Biochemist: The target is an archaeal DUF3194 domain-containing protein.

Target sequence: MNEIEVEQEVIDFIKKHKRDYRVSTTCYGPVILPVDVKPPKDTDLRIKIGDNTLFVSIVQARYITKVTKSMLCGVDEVARKKCSIL

Starting binder: SIDFAKAFKADPKLKKIEKGLLKLKKQLEKIEKTIKSEKLRRKERVKAKKKLLRGAAKKGVISKKAAKRIIKAVKKGLVGNLPLVIASITAGDD

A model of the two together, with the target as the first chain:
Amino acid sequence: MNEIEVEQEVIDFIKKHKRDYRVSTTCYGPVILPVDVKPPKDTDLRIKIGDNTLFVSIVQARYITKVTKSMLCGVDEVARKKCSIL
Amino acid sequence: SIDFAKAFKADPKLKKIEKGLLKLKKQLEKIEKTIKSEKLRRKERVKAKKKLLRGAAKKGVISKKAAKRIIKAVKKGLVGNLPLVIASITAGDD
């Protein structure tokens, strides 16, 4: 399925920061990170948001139907969630 | 994720890397707690994060390429939750 909904807060975040981001996997679940840190793959889904692209890894695209603001935790200054594997 | 953790525990080399990643995570969490209390010392926080990331790369816990990308992003203020960033890198490329 290529249709993944993007929560308005995520849309607003990307438009404000004017950068490309990628949704990818962690032990905690999906996370949004700048492509500078997590480069996109050719197999990623591409969602245009303003002049930028939100990439969604094909691994995550199988399991999520919506990109939510909770996935923005990777750009927080403070670790708010604990990975049970690490 | 559960299968990934089981593979780490079965391979001695991967188990050593897992222990190094947990140590790095704990060290980064300590810095982030200090960050909450020291708003005016951003340069010191960035320096501490760079030192930990470079050390982890030198020990082979993360690749040198990954460390360089993360350090550059930290200096630009693009990421802050480094334990989660590290978790993303260890989960693979997707």

Structural biologist: Every structure and binding outcome here comes from prediction, not measurement.

Biochemist: What happens with binder mutations G to K at position 80 and L to I at position 84?

Structural biologist: They bring a large predicted gain, and this design becomes the template. Position 80 shifts its backbone hydrogen bond from target D76 to G74, and the lysine lies against target V75 and D76. Isoleucine keeps leucine's contacts with target V31 and C73, trading T26 for G74 and I85. Broader packing may explain the gain, but neither mutation can be credited alone.

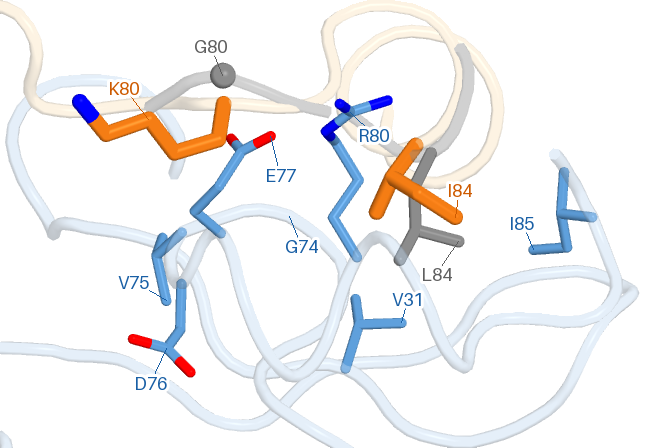
G to K at position 80 and L to I at position 84, old side chains gray and new orange, with target V31, G74, D76 and I85 in blue. Each close-up shows one of several predicted models, with close polar atoms joined by dashes; the discussion ignores those that don't recur across predictions.

Biochemist: And R to K at position 69, with I to A at position 84?

Structural biologist: That is predicted to be harmful, so the template stays. Lysine loses arginine's hydrogen bond to the target's D36 backbone. Alanine retains target I85 but loses V31, C73 and G74, probably leaving that hydrophobic patch underfilled.

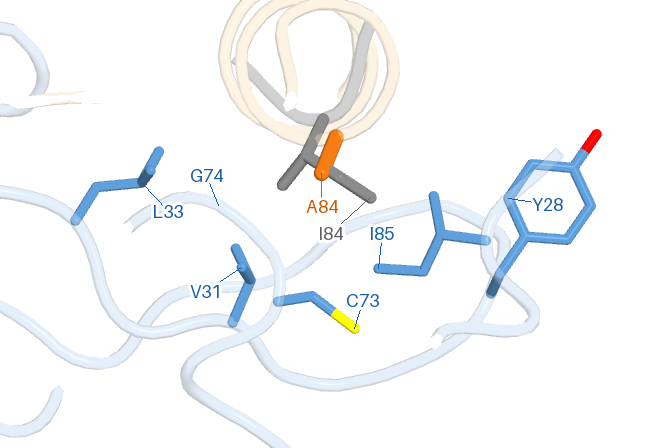
I to A at position 84, beside target V31, C73 and I85.

Biochemist: What about P to L at position 83 and I to D at position 89?

Structural biologist: This is expected to be a weaker binder and is dropped. Position 83 makes no lasting contact either way, and 89 only grazes target K38, so their contacts don't explain it.

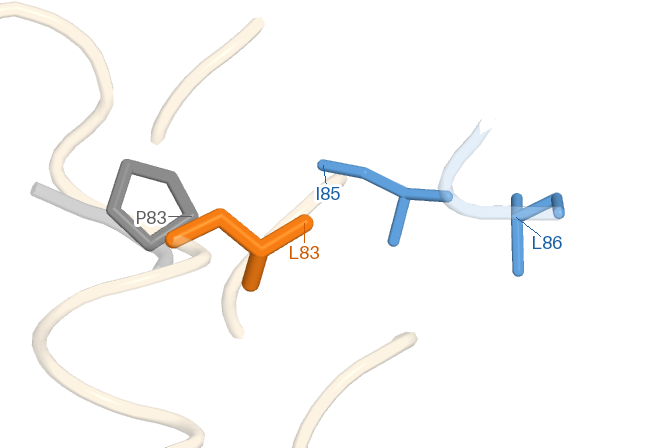
P to L at position 83, with target I85 and L86.

Biochemist: How do L to Y at position 78 and S to D at position 88 fare?

Structural biologist: They are computed to be unfavorable, and neither is kept. Tyrosine adds target D36 to leucine's contact with R19. Aspartate replaces serine's side-chain hydrogen bond to target K38 with a salt bridge, but also meets target T26, V31 and L33, which may suit neither its size nor its charge.

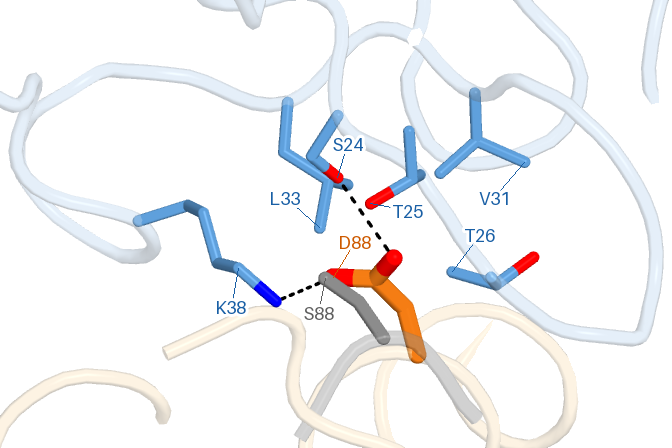
S to D at position 88, among target V31, L33 and K38.

Biochemist: What of V to I at position 46 and P to L at position 83?

Structural biologist: The pair is predicted to be beneficial and joins the template. Position 46 stays off the interface. Unlike proline, leucine here rests against target L86, a plausible hydrophobic benefit, though that contact is absent in its earlier pairing.

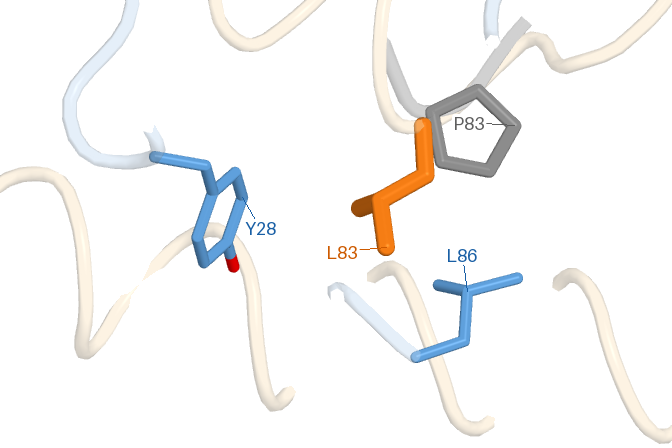
P to L at position 83, with target Y28 and L86.

Biochemist: And D to N at position 3, with A to M at position 87?

Structural biologist: Predicted to be neutral, this step leaves the template unchanged. Neither residue at 3 engages the target. Methionine adds target I85 to alanine's contacts with T26 and Y28, without evident benefit.

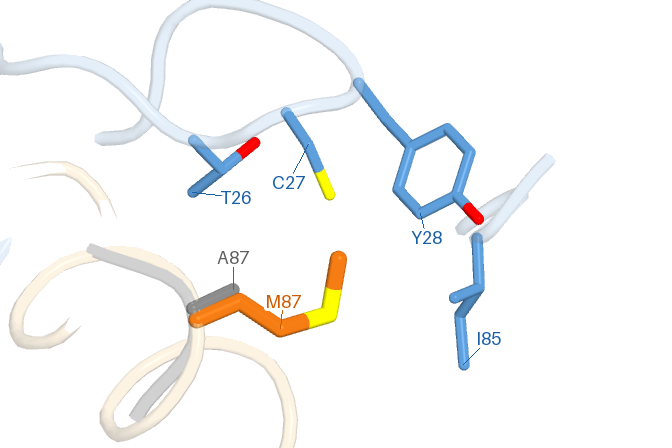
A to M at position 87, near target T26, Y28 and I85.

Biochemist: What follows from I to E at position 2 and S to A at position 88?

Structural biologist: They are predicted to be harmless, but aren't adopted. Position 2 has no stable contact either way. Alanine gives up serine's side-chain hydrogen bonds to target S24 and K38 while keeping the backbone bond to K38, suggesting the hydroxyl is dispensable.

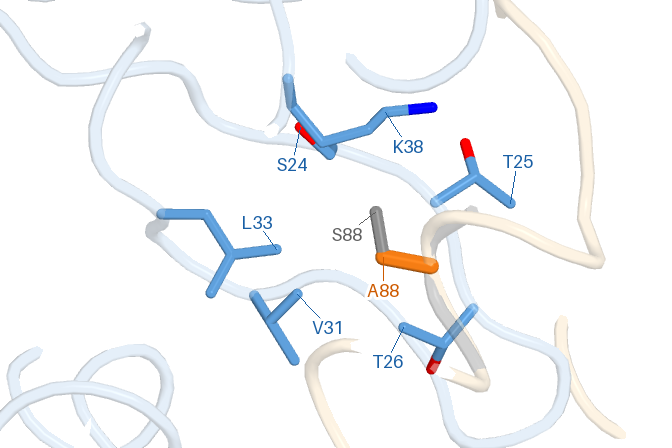
S to A at position 88, beside target S24 and K38.

Biochemist: How about E to L at position 44 with A to M at position 87?

Structural biologist: This combination is predicted to be helpful and becomes the template. Position 44 remains off the interface, and methionine touches target T26 and Y28, as alanine does. Elsewhere, binder A7 gains a backbone hydrogen bond to target Y28, while binder A10 and I70 meet target C27 and V37, respectively. The effect may be indirect.

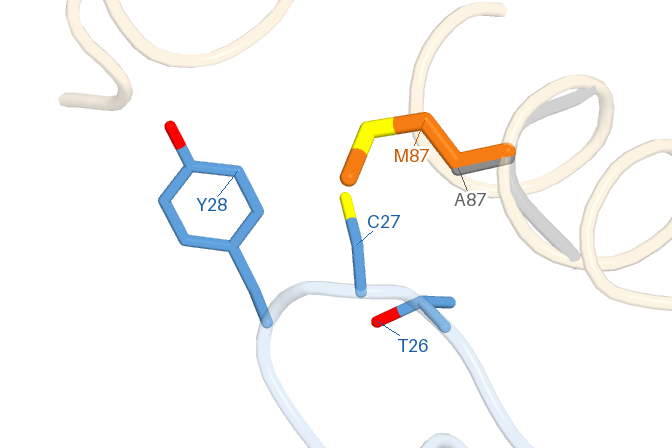
A to M at position 87, with target T26, C27 and Y28.

Biochemist: And I to T at position 2, with D to T at position 94?

Structural biologist: That's a predicted loss, so both are discarded. Position 2 loses only a glancing contact. Aspartate 94 hydrogen-bonds to target T25 and S57 and forms a salt bridge with K38. Threonine keeps just one of those bonds, to T25, so the missing carboxylate probably matters.

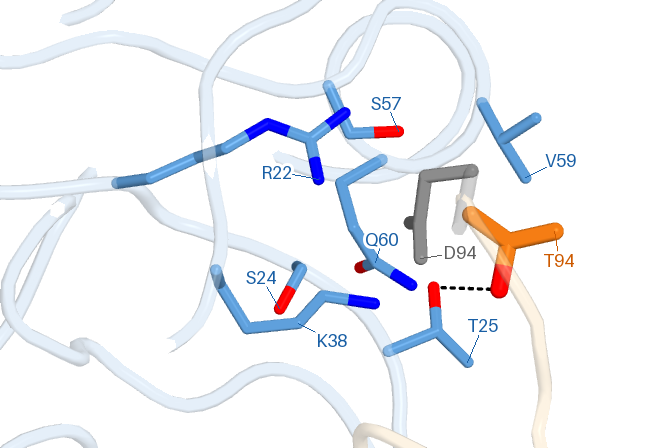
D to T at position 94, near target T25, K38 and S57.

Biochemist: What about K to S at position 6 and D to Q at position 94?

Structural biologist: They are predicted to be deleterious, and the template stands. Serine makes a backbone hydrogen bond to target Y28, which lysine only brushes. Uncharged glutamine, however, loses aspartate's hydrogen bonds to target T25 and its bridge to K38.

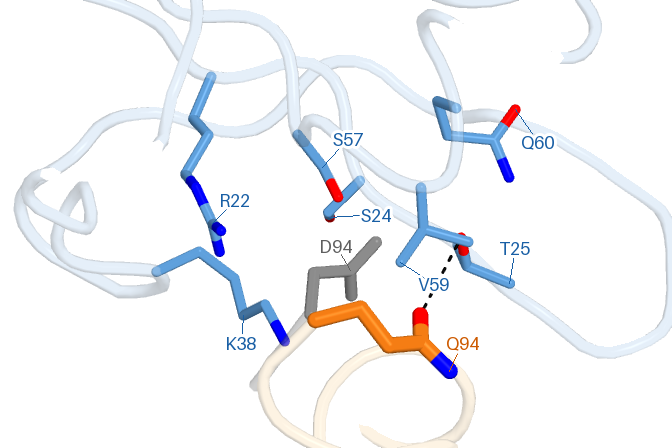
D to Q at position 94, near target T25, K38 and S57.

Biochemist: What comes of N to D at position 81 and S to L at position 88?

Structural biologist: A large predicted loss rules them out. Position 81 keeps its backbone bond to target G74 but loses contact with target L86. Leucine forfeits all of serine's hydrogen bonds to target S24 and K38, leaning instead on T26, V31 and L33. Its bulk may displace the binder's helix.

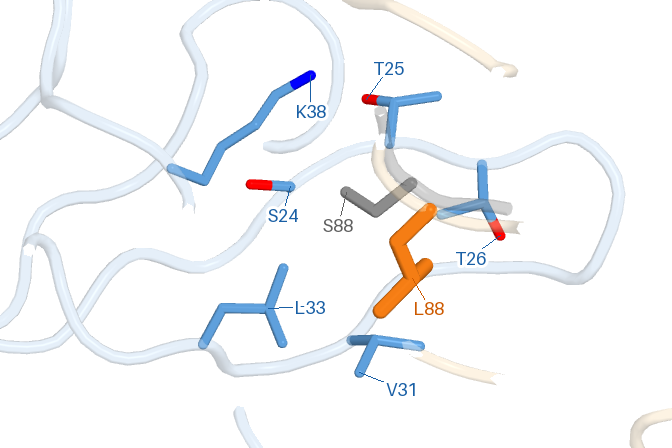
S to L at position 88, among target T26, V31 and L33.

Biochemist: And A to S at position 73, with V to Q at position 79?

Structural biologist: The result is expected to be a much weaker binder and is set aside. Position 73 hardly reaches the target either way. Valine sits against target P34 and V37, whereas glutamine merely skims them, plausibly too polar for that surface.

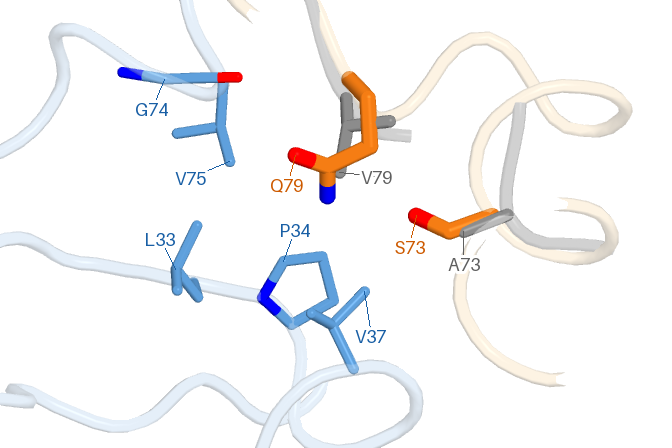
A to S at position 73 and V to Q at position 79, with target P34 and V37.

Biochemist: How do K to H at position 76 and D to Y at position 94 compare?

Structural biologist: They are computed to be unfavorable and aren't retained. Histidine removes a positive charge near target R19, which ought to ease repulsion. But tyrosine loses aspartate's links to target T25 and K38, bonding only through its backbone, which may outweigh that relief.

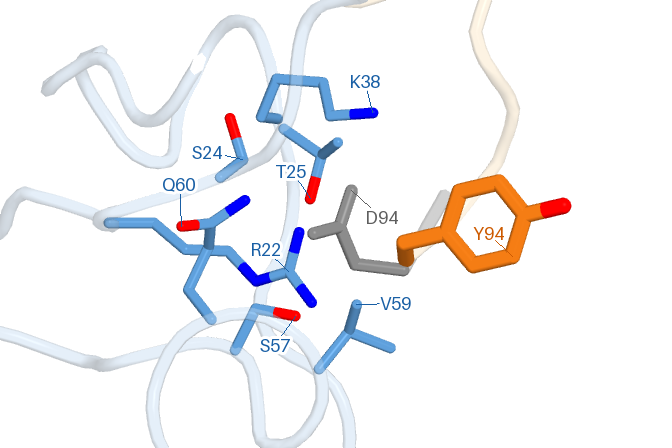
D to Y at position 94, beside target T25, K38 and V59.

Biochemist: What about S to Y at position 88 and D to T at position 94?

Structural biologist: This step is predicted to be very harmful, so the template holds. Tyrosine spreads across target T26, Y28, V31 and L33 but lacks serine's side-chain bonds to S24 and K38. Threonine loses aspartate's whole polar network. Perhaps the ring pushes the binder's tail away.

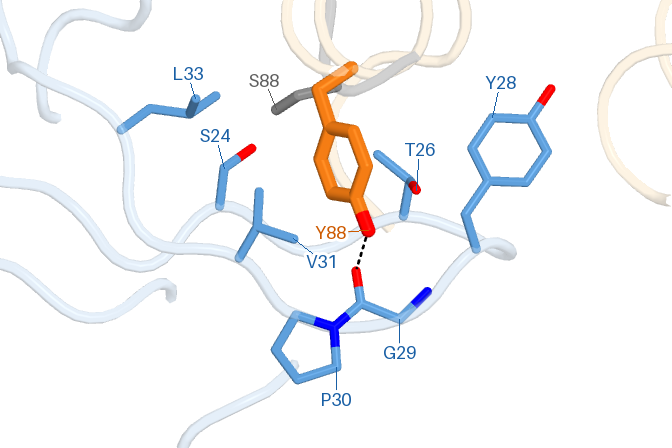
S to Y at position 88, among target Y28, G29 and V31.

Biochemist: And reverting K to G at position 80 and M to A at position 87?

Structural biologist: The reversal is predicted to be deleterious, so lysine and methionine remain. Glycine keeps the backbone bond to target G74 but loses V75 and D76, and alanine retains target T26 but loses Y28. Reach appears useful at one or both positions.

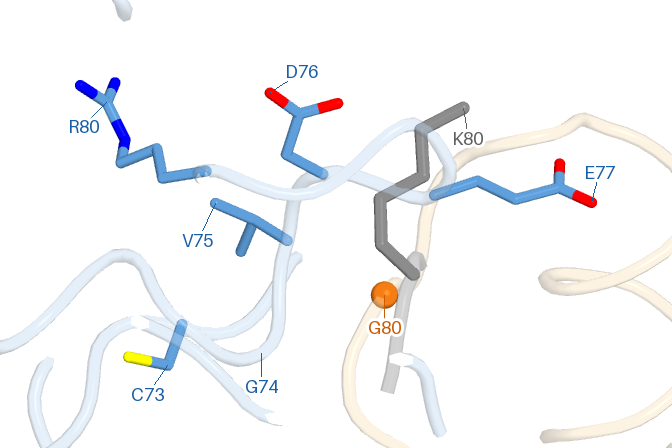
K to G at position 80, beside target G74, V75 and D76.

Biochemist: What do L to F at position 21 and L to E at position 44 do?

Structural biologist: They give a predicted loss and are dropped. Phenylalanine gains only a faint touch on target Y28, and position 44 still makes no contact. The contacts of binder A7, A10 and I70 disappear, consistent with an indirect role for leucine 44, though phenylalanine could be responsible.

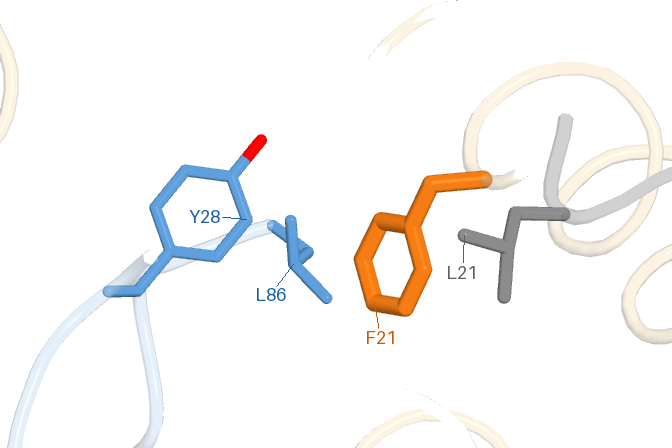
L to F at position 21, the old binder overlaid on the new pose, with target Y28 and L86.

Biochemist: And R to F at position 69, with D to Y at position 94?

Structural biologist: Computed to be strongly unfavorable, the pair is rejected. Phenylalanine loses arginine's packing against target P39, and tyrosine again sacrifices the bonds to target T25 and K38. Both may contribute.

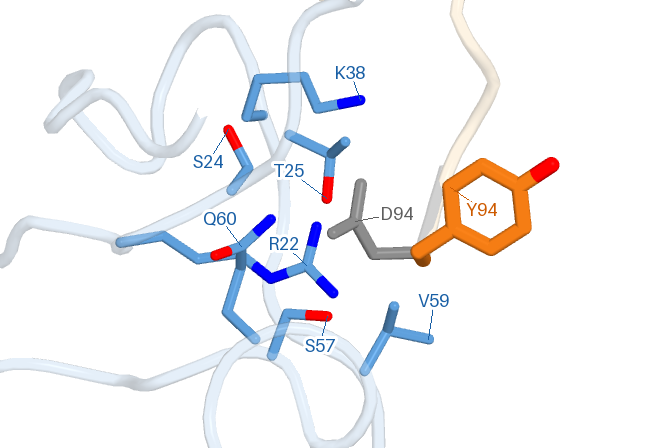
D to Y at position 94, with target R22, S57 and V59.

Biochemist: How about A to L at position 73 and D to L at position 94?

Structural biologist: That is expected to be a weaker binder, and the template stays. Leucine 73 reaches target D36, where alanine only grazes V37. Leucine 94 keeps just target V59, having no polar group to replace aspartate's bonds.

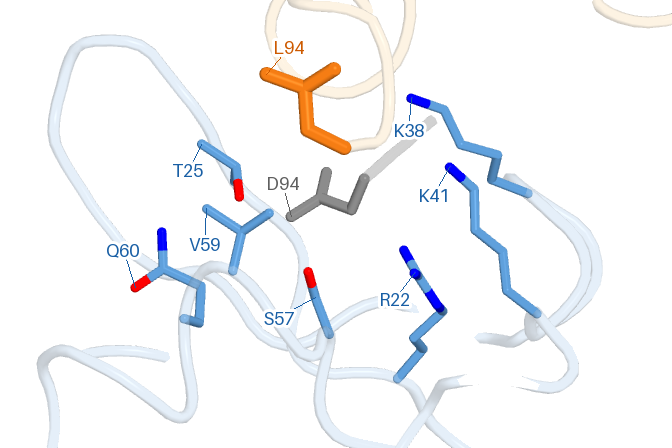
D to L at position 94, near target T25, K38 and V59.

Biochemist: What about S to A at position 1 and R to K at position 69?

Structural biologist: They are predicted to be neutral and aren't carried forward. Alanine loses faint contacts around target S84, and lysine loosens arginine's contact with target P39. This tolerance suggests the earlier loss involving lysine 69 owes more to alanine 84.

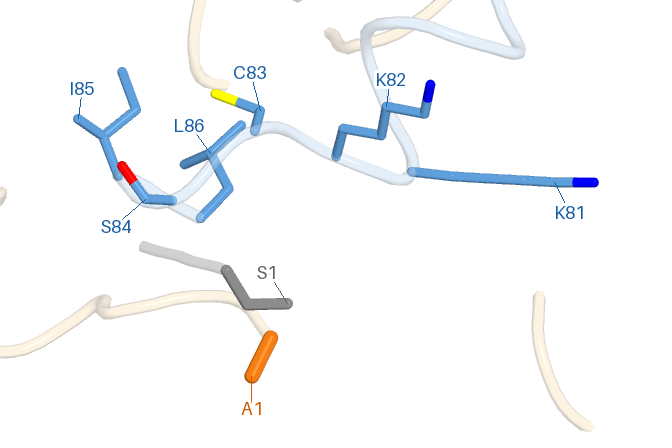
S to A at position 1, near target C83, S84 and I85.

Biochemist: Which design is best overall?

Structural biologist: The template from step eight, carrying L44, I46, K80, L83, I84 and M87, is expected to be a much stronger binder than the start, with a confidently predicted interface.

Final sequence: SIDFAKAFKADPKLKKIEKGLLKLKKQLEKIEKTIKSEKLRRKLRIKAKKKLLRGAAKKGVISKKAAKRIIKAVKKGLVKNLLIVIMSITAGDD

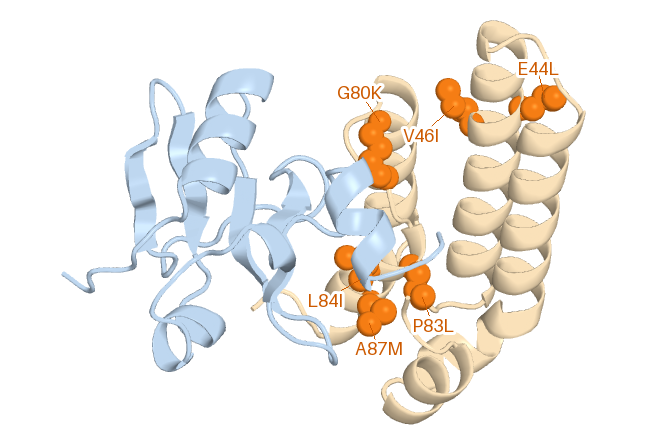
The whole final complex, target pale blue and binder pale orange, with side chains that differ from the start as orange spheres.

Biochemist: So what does this target want from a binder?

Structural biologist: Paired mutations make individual roles inferences, but the predictions favor a polar anchor alongside hydrophobic packing. Aspartate at binder position 94 supplies the anchor, engaging target T25, S57 and K38, and every design replacing it is a predicted loss. Position 88 favors small serine or alanine.

For packing, they favor valine 79 against target P34 and V37, lysine 80 along target V75 and D76, leucine 83 on target L86, isoleucine 84 on target V31 and G74, and methionine 87 over target T26 and Y28. They disfavor bulk or negative charge at 88, polar glutamine at 79, trimming 84 to alanine, and losing the carboxylate at 94.